A leucine on a loop, flanked by an arginine and a cysteine, is the most distinctive residue of this site on a glutaredoxin domain-containing protein from an Actinomycetota bacterium. Beside it, a helix presents a proline and two aromatic rings, and further arginines line the rim.

Target sequence: MSDVTVYSTRLCPYCFQARRLLRRHGVEWEEHRLSRRSRERLAELSQGGRTFPQVLIDGRSVGGFAELRGLDRDGTLRQMLGRA

Starting minibinder, 93 residues: QDYFSDKEHEEALDDPDNRKIIALLVQAAKAKDKKAAAKIGAKAAVMMSGGDPEAKLEITKNGIIFIDKDGDRFVVAKSKEKLIKIYEKWLNQ

Predicted complex (target, then binder):
């Protein structure tokens, strides 16, 4: 079972969409809400991410919602999450 | 349903950056000129998206809608009148 972490912020449409996408896969995740101003902290925690959300799977950065959606659409996300 | 709840709006007012977003949403909702509303709404959308210059808002009778560069839609507020009341209540305390 994969380890999923989400860095999010308030009033964030892409954060809501990322949560819904992960929920559709039946995945639980750790979520850490940061201030919108915390760009340097976000980059440190997400291996260079500068926007919200940032998603990590097994400690490796996937990126934001656009990247997560792309991995979902091409089937790669299911493989990364270890679901079969 | 993909929308921010009244509680999300209320809690956002505790932080200055999110407060600015709510204030822009209210300002856009109150604007009488469609061009002014679109310009103010675009600023709020850019802030909510983390800097996407193509993000925008639609202000409609049925709510405030975020639209990304791919045309995907998210309801930021189901009622502009309710959002305005939430913000004005906060201002008056």
């Amino acid at each position: 079972m994969s380890d999923v972490t989400v860095y999010s912020t308030r009033l964030c449409p892409y954060c809501f969409q990322a949560r819904r996408l992960l929920r559709r896969h039946g995945v639980e995740w750790e979520e850490h809400r940061l201030s919108r101003r915390s760009r340097e902290r976000l980059a440190e925690l997400s291996q260079g991410g500068r926007t919200f959300p940032q998603v990590l799977i097994d400690g490796r950065s996937v990126g934001g919602f656009a990247e997560l959606r792309g991995l979902d659409r091409d089937g790669t996300l299911r493989q990364m999450l270890g679901r079969a | 349903q993909d929308y921010f709840s009244d509680k999300e709006h209320e809690e956002a007012l505790d932080d200055p950056d999110n407060r600015k977003i709510i204030a822009l949403l209210v300002q856009a909702a109150k604007a009488k000129d469609k061009k002014a509303a679109a310009k103010i709404g675009a600023k709020a959308a850019v802030m909510m998206s983390g800097g996407d210059p193509e993000a925008k808002l639609e202000i409609t009778k049925n709510g405030i809608i975020f639209i990304d560069k791919d045309g995907d839609r998210f309801v930021v507020a189901k009622s502009k009148e309710k959002l305005i009341k939430i913000y004005e209540k906060w201002l008056n305390q």

The binder initially surrounds the target's Leu11 with residues from its N-terminal loop and first two helices, and lays strand residues against the target's Pro13, Tyr14 and Phe16. All structures and binding outcomes here come from computation, and none has been measured. Each mutant is compared with the template, the best design so far, and every swap is in the binder.

## Mutant 1: E8T and D72N

Together, E8T and D72N are inferior by the score. Glu8, in the binder's first helix, hydrogen bonds to the backbone of the target's Leu11, while Asp72, on the third strand, forms a salt bridge with the target's Arg69. Threonine and asparagine only graze these partners. Either loss could be responsible.

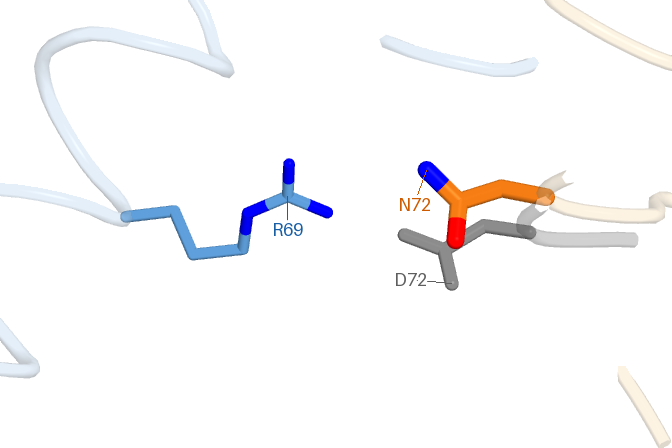
D72N beside the target's Arg69, with the old side chain gray, the new one orange and target residues blue. In every panel, a dashed line is a polar contact in that particular model; the description keeps to bonds found in a majority of the models.

## Mutant 2: Y3F and F74W

With Y3F and F74W, predicted affinity decreases sharply. Loop position 3 skims the target's Phe16 with either ring. On the third strand, Phe74 lies against the target's Pro13 and Phe16, but tryptophan meets Gln17 instead. The binder's Glu8 also loses its hydrogen bond, and new contacts with the target's Arg10 and Ser35 do not compensate. A poor fit for the larger ring is plausible, though unproven.

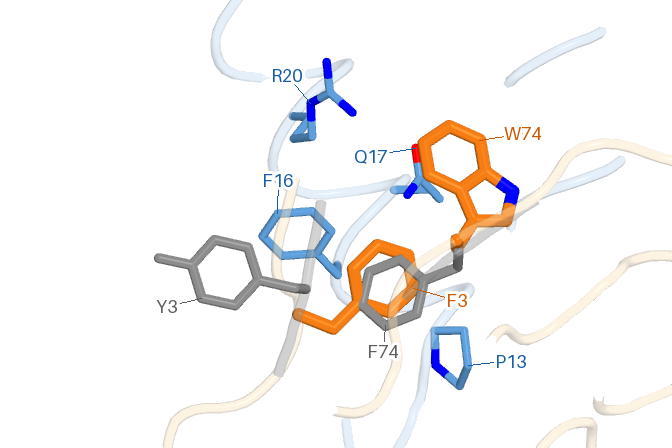
F74W and Y3F with the target's Pro13, Phe16, Gln17 and Arg20.

## Mutant 3: D17E and A55N

The pair D17E and A55N is predicted to be advantageous. In the second helix, Asp17 forms a salt bridge with the target's Arg37; the longer glutamate gives this up but lies along both Arg36 and Arg37. Loop residue Asn55 brushes the target's Tyr14, where alanine has no steady contact. Hydrogen bonds appear from the binder's Asp15, Met48 backbone and Asp68 to the target's Ser35, Arg36 and Tyr14, respectively. Neither swap can be credited alone, and both enter the template.

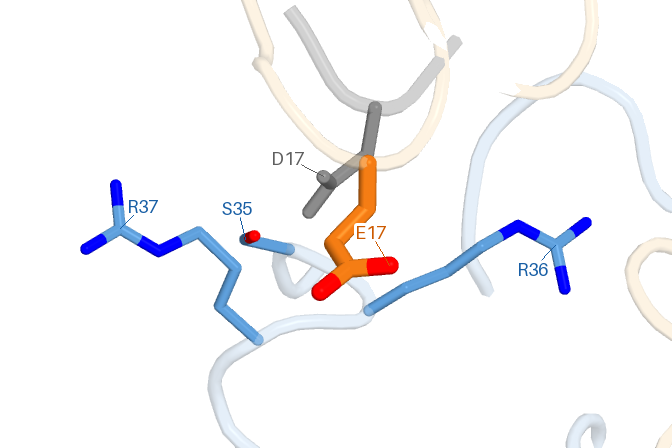
D17E beside the target's Ser35, Arg36 and Arg37.

## Mutant 4: Y3V

Y3V is predicted to be tolerated, with no clear gain. Tyrosine and valine alike make only glancing contact with the target's Phe16, so the ring appears to contribute little. The template keeps Tyr3.

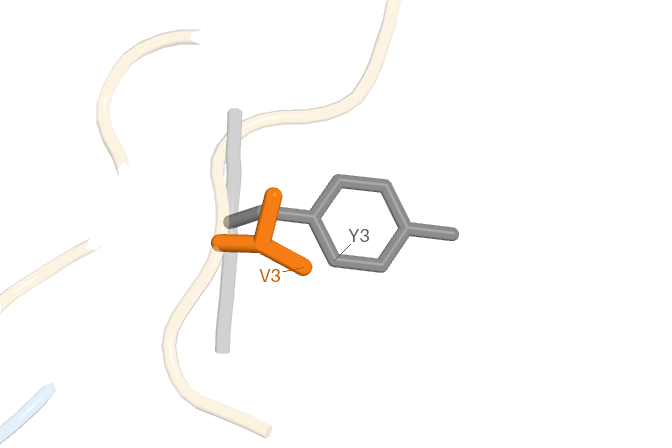
Y3V, with no target residue close enough to be drawn.

## Mutant 5: F66I

Predicted affinity decreases with F66I. Phe66, on the binder's second strand, rests against the target's Pro13 and Tyr14. Isoleucine scarcely reaches the proline, and the binder's Asp68 stops packing against Tyr14. Being hydrophobic is apparently not enough here, where a broad, flat side chain can cover both target rings.

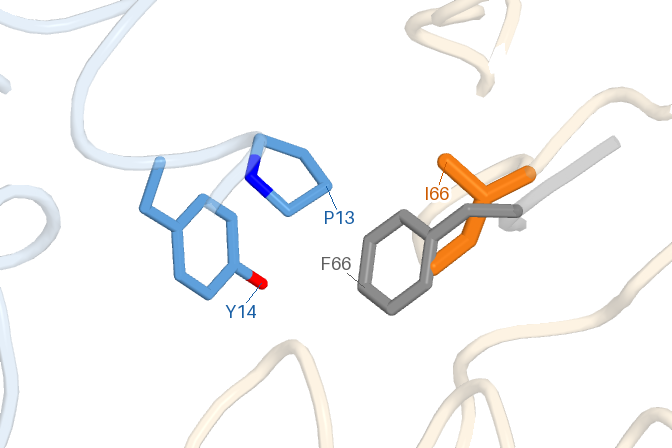
F66I with the target's Pro13 and Tyr14.

## Mutant 6: F4Q and S49R

Combining F4Q with S49R is predicted to be severely damaging. Loop residue Phe4 spans the target's Leu11, Cys12, Pro13 and Phe16. Glutamine retains Leu11 and Phe16 and hydrogen bonds to the Leu11 backbone, while the binder's Glu8 loses its own bond there. In the third helix, Arg49 contacts the target's Tyr14 as serine does, but the binder's Phe66 leaves that ring. Either swap may be disturbing its neighbours.

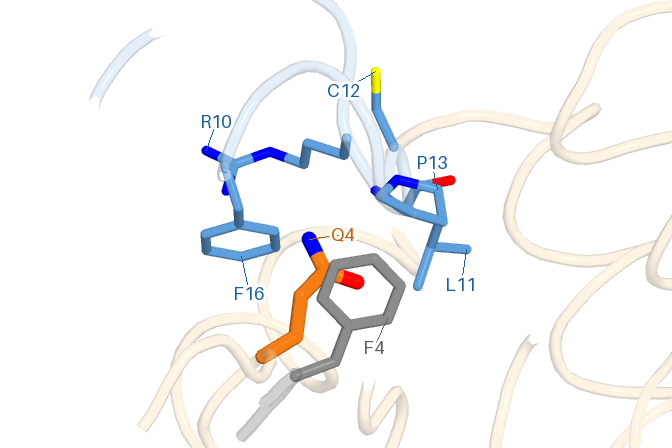
F4Q with the target's Arg10, Leu11, Cys12, Pro13 and Phe16.

## Mutant 7: E8I

On its own, E8I is inferior by the score. In this template, Glu8 both forms a salt bridge with the target's Arg10 and hydrogen bonds to the Leu11 backbone. Isoleucine can do neither and settles against the target's Phe16. That nonpolar contact seems a poor exchange for a well-placed carboxylate.

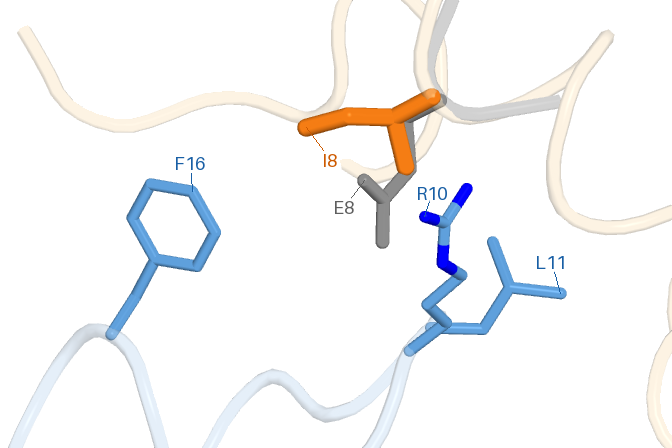
E8I near the target's Arg10, Leu11 and Phe16.

## Mutant 8: D15N

D15N brings a large decrease in predicted affinity. Asp15, in the loop between the binder's first two helices, hydrogen bonds to the target's Ser35. Asparagine hardly touches it, the binder shifts, and its Asn18 no longer packs against the target's Leu11. The two side chains are similar in size, so the charge probably matters, both for accepting the hydrogen bond and for complementing the neighbouring target arginines.

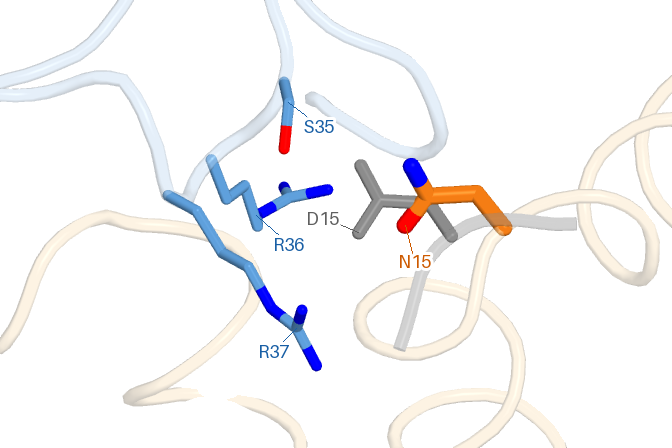
D15N beside the target's Ser35, Arg36 and Arg37.

## Mutant 9: E8S and M48I

The mutant carrying E8S and M48I is far inferior by the score. Serine loses the polar links from Glu8 to the target's Arg10 and Leu11. In the third helix, Ile48 preserves methionine's contact with the target's Pro13 and its backbone hydrogen bond to Arg36. Nevertheless, the binder moves, and its Ser49 and Asp68 lose interactions with the target's Tyr14. The result fits a preference for Glu8, although branching at position 48 may also contribute.

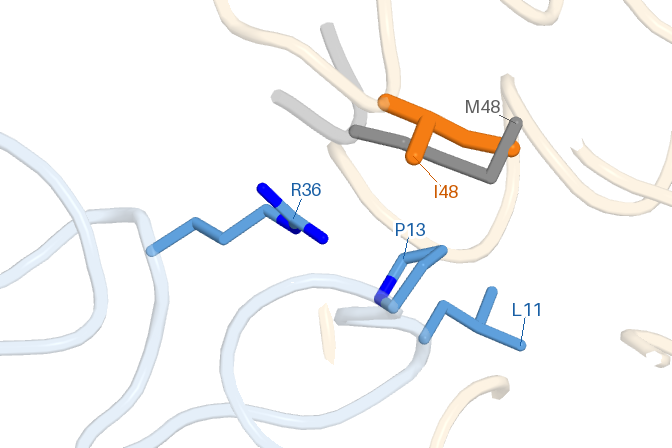
M48I with the target's Leu11, Pro13 and Arg36.

## Mutant 10: D68Y

Predicted affinity increases with D68Y. Asp68, on the second strand, contacts only the target's Tyr14. Tyrosine extends across Pro13, Tyr14 and Gln17 and hydrogen bonds to the Pro13 backbone. The binder's Asn55 and Lys69 backbone now engage Tyr14 too, and its Asp72 changes salt-bridge partner from the target's Arg69 to Arg20. A ring with a polar tip seems well suited to covering this helix while reaching its backbone. Tyr68 joins the template.

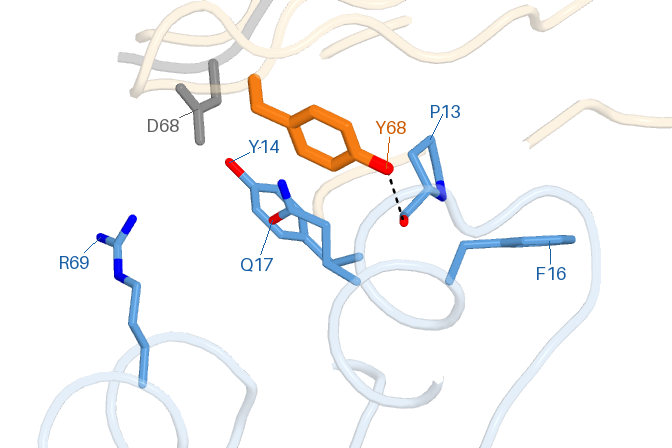
D68Y with the target's Pro13, Tyr14, Phe16, Gln17 and Arg69.

## Mutant 11: E11Y

E11Y is predicted to be highly damaging. Glu11, in the binder's first helix, lies against the target's Arg10 and pairs with its charge. Tyrosine keeps the contact but cannot form the salt bridge, and the binder's Lys69 loses its backbone hydrogen bond to the target's Tyr14. This arginine appears to need an opposite charge as well as a surface to rest on.

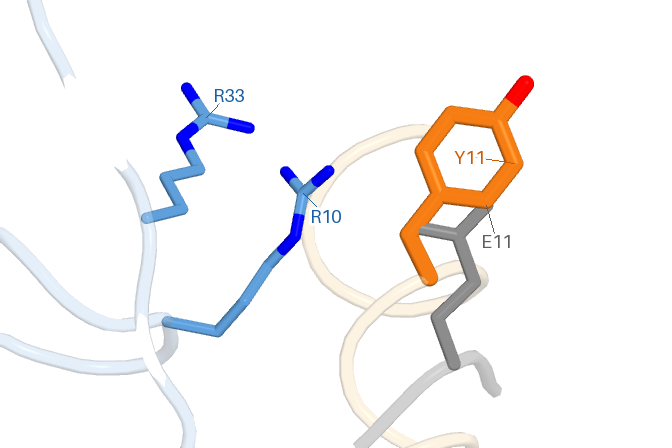
E11Y near the target's Arg10 and Arg33.

## Mutant 12: I22L

I22L leaves predicted affinity essentially unchanged. Both isomers reach from the binder's second helix to the target's Leu11, suggesting that the exact branching matters little. Ile22 stays.

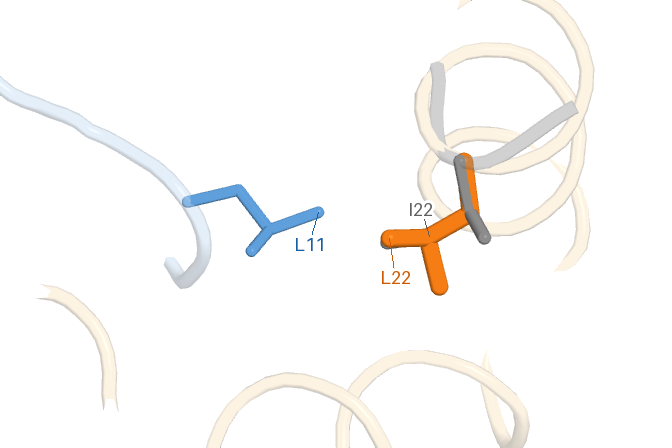
I22L against the target's Leu11.

## Mutant 13: F4V

F4V is level with the template by the score and is not carried forward. Valine keeps the target's Leu11 but gives up Cys12, Pro13 and Phe16. Salt bridges from the binder's Asp2 and Glu8 to the target's Arg20 and Arg10 disappear, while its Glu17 gains one with the target's Arg39. The contacts do not readily explain why so much loss costs so little.

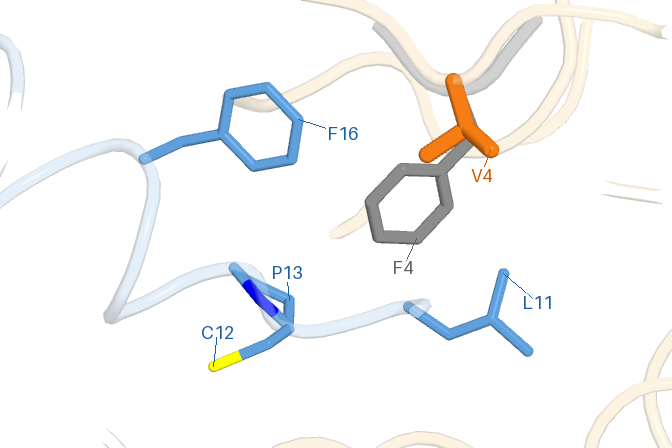
F4V with the target's Leu11, Cys12, Pro13 and Phe16.

## Mutant 14: Y3R and I22V

Y3R together with I22V is predicted to be tolerated, without improving on the template. Arg3 remains at the fringe of the target's Phe16, and the shorter Val22 only just reaches Leu11. A new salt bridge between the binder's Glu17 and the target's Arg39 may offset the reduced packing, or position 22 may simply be forgiving.

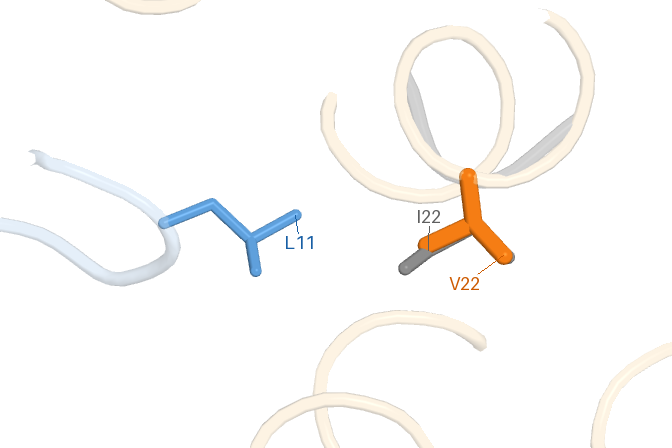
I22V near the target's Leu11.

## Mutant 15: E17D and F66I

When E17D accompanies F66I, predicted affinity decreases greatly. Asp17 keeps glutamate's packing against the target's Arg36 and Arg37, and adds a salt bridge with Arg37 and hydrogen bonds to Ser35 and the Arg37 backbone. Ile66 again loses the target's Tyr14 and only grazes Pro13. The binder's Glu8, Ile21 and Asn55 also lose interactions, though its Asp52 gains a hydrogen bond to Tyr14. F66I is unfavourable alone in an earlier template, so it probably contributes here, and the added polar contacts do not rescue the design.

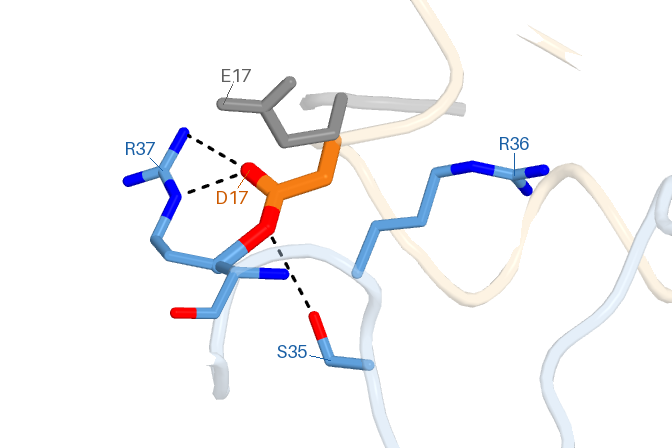
E17D beside the target's Ser35, Arg36 and Arg37.

## Mutant 16: F4L and M48N

F4L with M48N is predicted to be very damaging. In the template, Phe4 and Met48 both touch the target's Pro13, and the Met48 backbone hydrogen bonds to Arg36. The mutant cannot be placed reliably on the target, so its contacts are unknown. Since position 4 accepts valine, suspicion falls on the polar Asn48, but neither swap is tested alone.

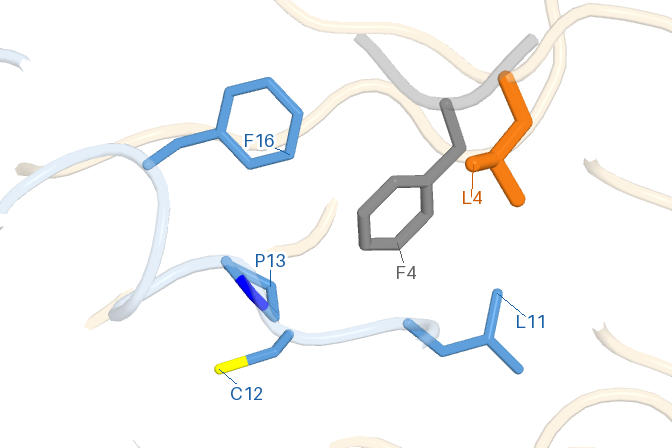
F4L, laid onto the template's pose, with the target's Leu11, Cys12, Pro13 and Phe16.

## Mutant 17: A12S

Predicted affinity holds about steady with A12S. In the binder's first helix, serine sits against the target's Leu11 just as alanine does, and the binder's Glu17 picks up a salt bridge with the target's Arg39. Either small side chain seems to fit, and Ala12 is retained.

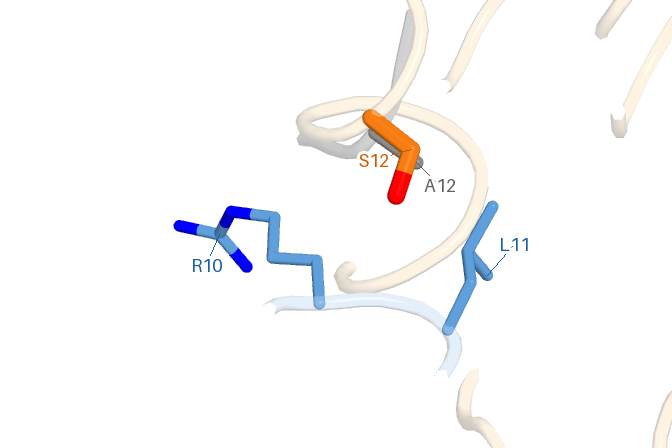
A12S near the target's Arg10 and Leu11.

## Mutant 18: E17L and Y68A

E17L plus Y68A is markedly inferior by the score. Leucine removes the binder's negative charge beside the target's Arg36 and Arg37, and alanine removes the ring covering Pro13, Tyr14 and Gln17. No dependable binding orientation emerges. Losing Tyr68 is a likely cause, given its earlier benefit, but the two effects cannot be separated.

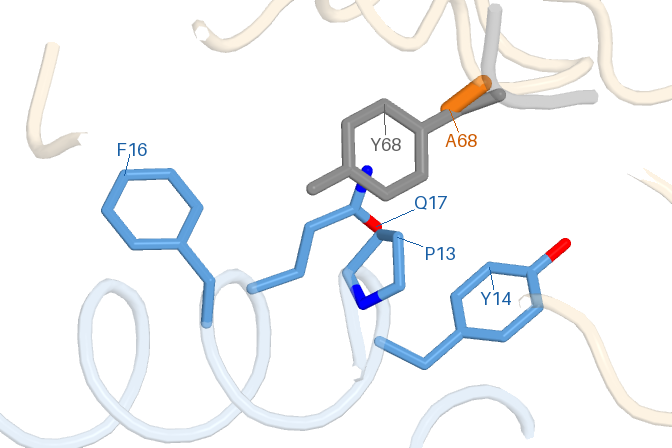
Y68A with the target's Pro13, Tyr14, Phe16 and Gln17.

## What the target wants from a binder

The best design is mutant 10, which carries D17E, A55N and D68Y. It is far superior to the start by the score, and its interface is predicted with confidence.

Final sequence: QDYFSDKEHEEALDDPENRKIIALLVQAAKAKDKKAAAKIGAKAAVMMSGGDPENKLEITKNGIIFIYKDGDRFVVAKSKEKLIKIYEKWLNQ

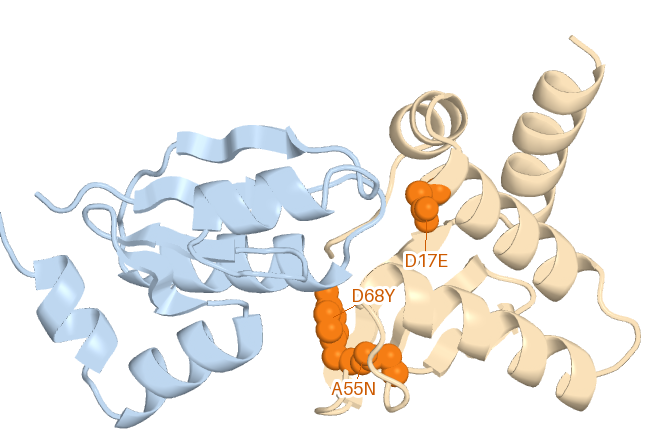
The final complex, with the target pale blue, the binder pale orange and the side chains that differ from the start as orange spheres.

The predictions favour aromatic cover for the target's Pro13, Tyr14 and Phe16. Single swaps support the binder's Phe66 and Tyr68, the latter also hydrogen bonding to the target backbone. Phe74 and Met48 complete the cover on Pro13 and are prudent to keep, although they are only changed alongside other swaps.

Around the rim, the predictions favour acidic binder residues: Glu8 for the target's Arg10 and Leu11 backbone, Glu11 for Arg10, and Asp15 for Ser35 and Arg37. The binder's Glu17 and Asn55 are supported as a pair. The target's Leu11 is enclosed by the binder's Phe4, Ala12, Asn18, Ile21 and Ile22, and modest changes at positions 4, 12 and 22 can be tolerated. Position 3 appears freer still.

The changes to avoid, by these predictions, are removing the charge at binder positions 8, 11 or 15, replacing the rings at 66 or 68 with smaller side chains and, less certainly, enlarging Phe74 or making position 48 polar.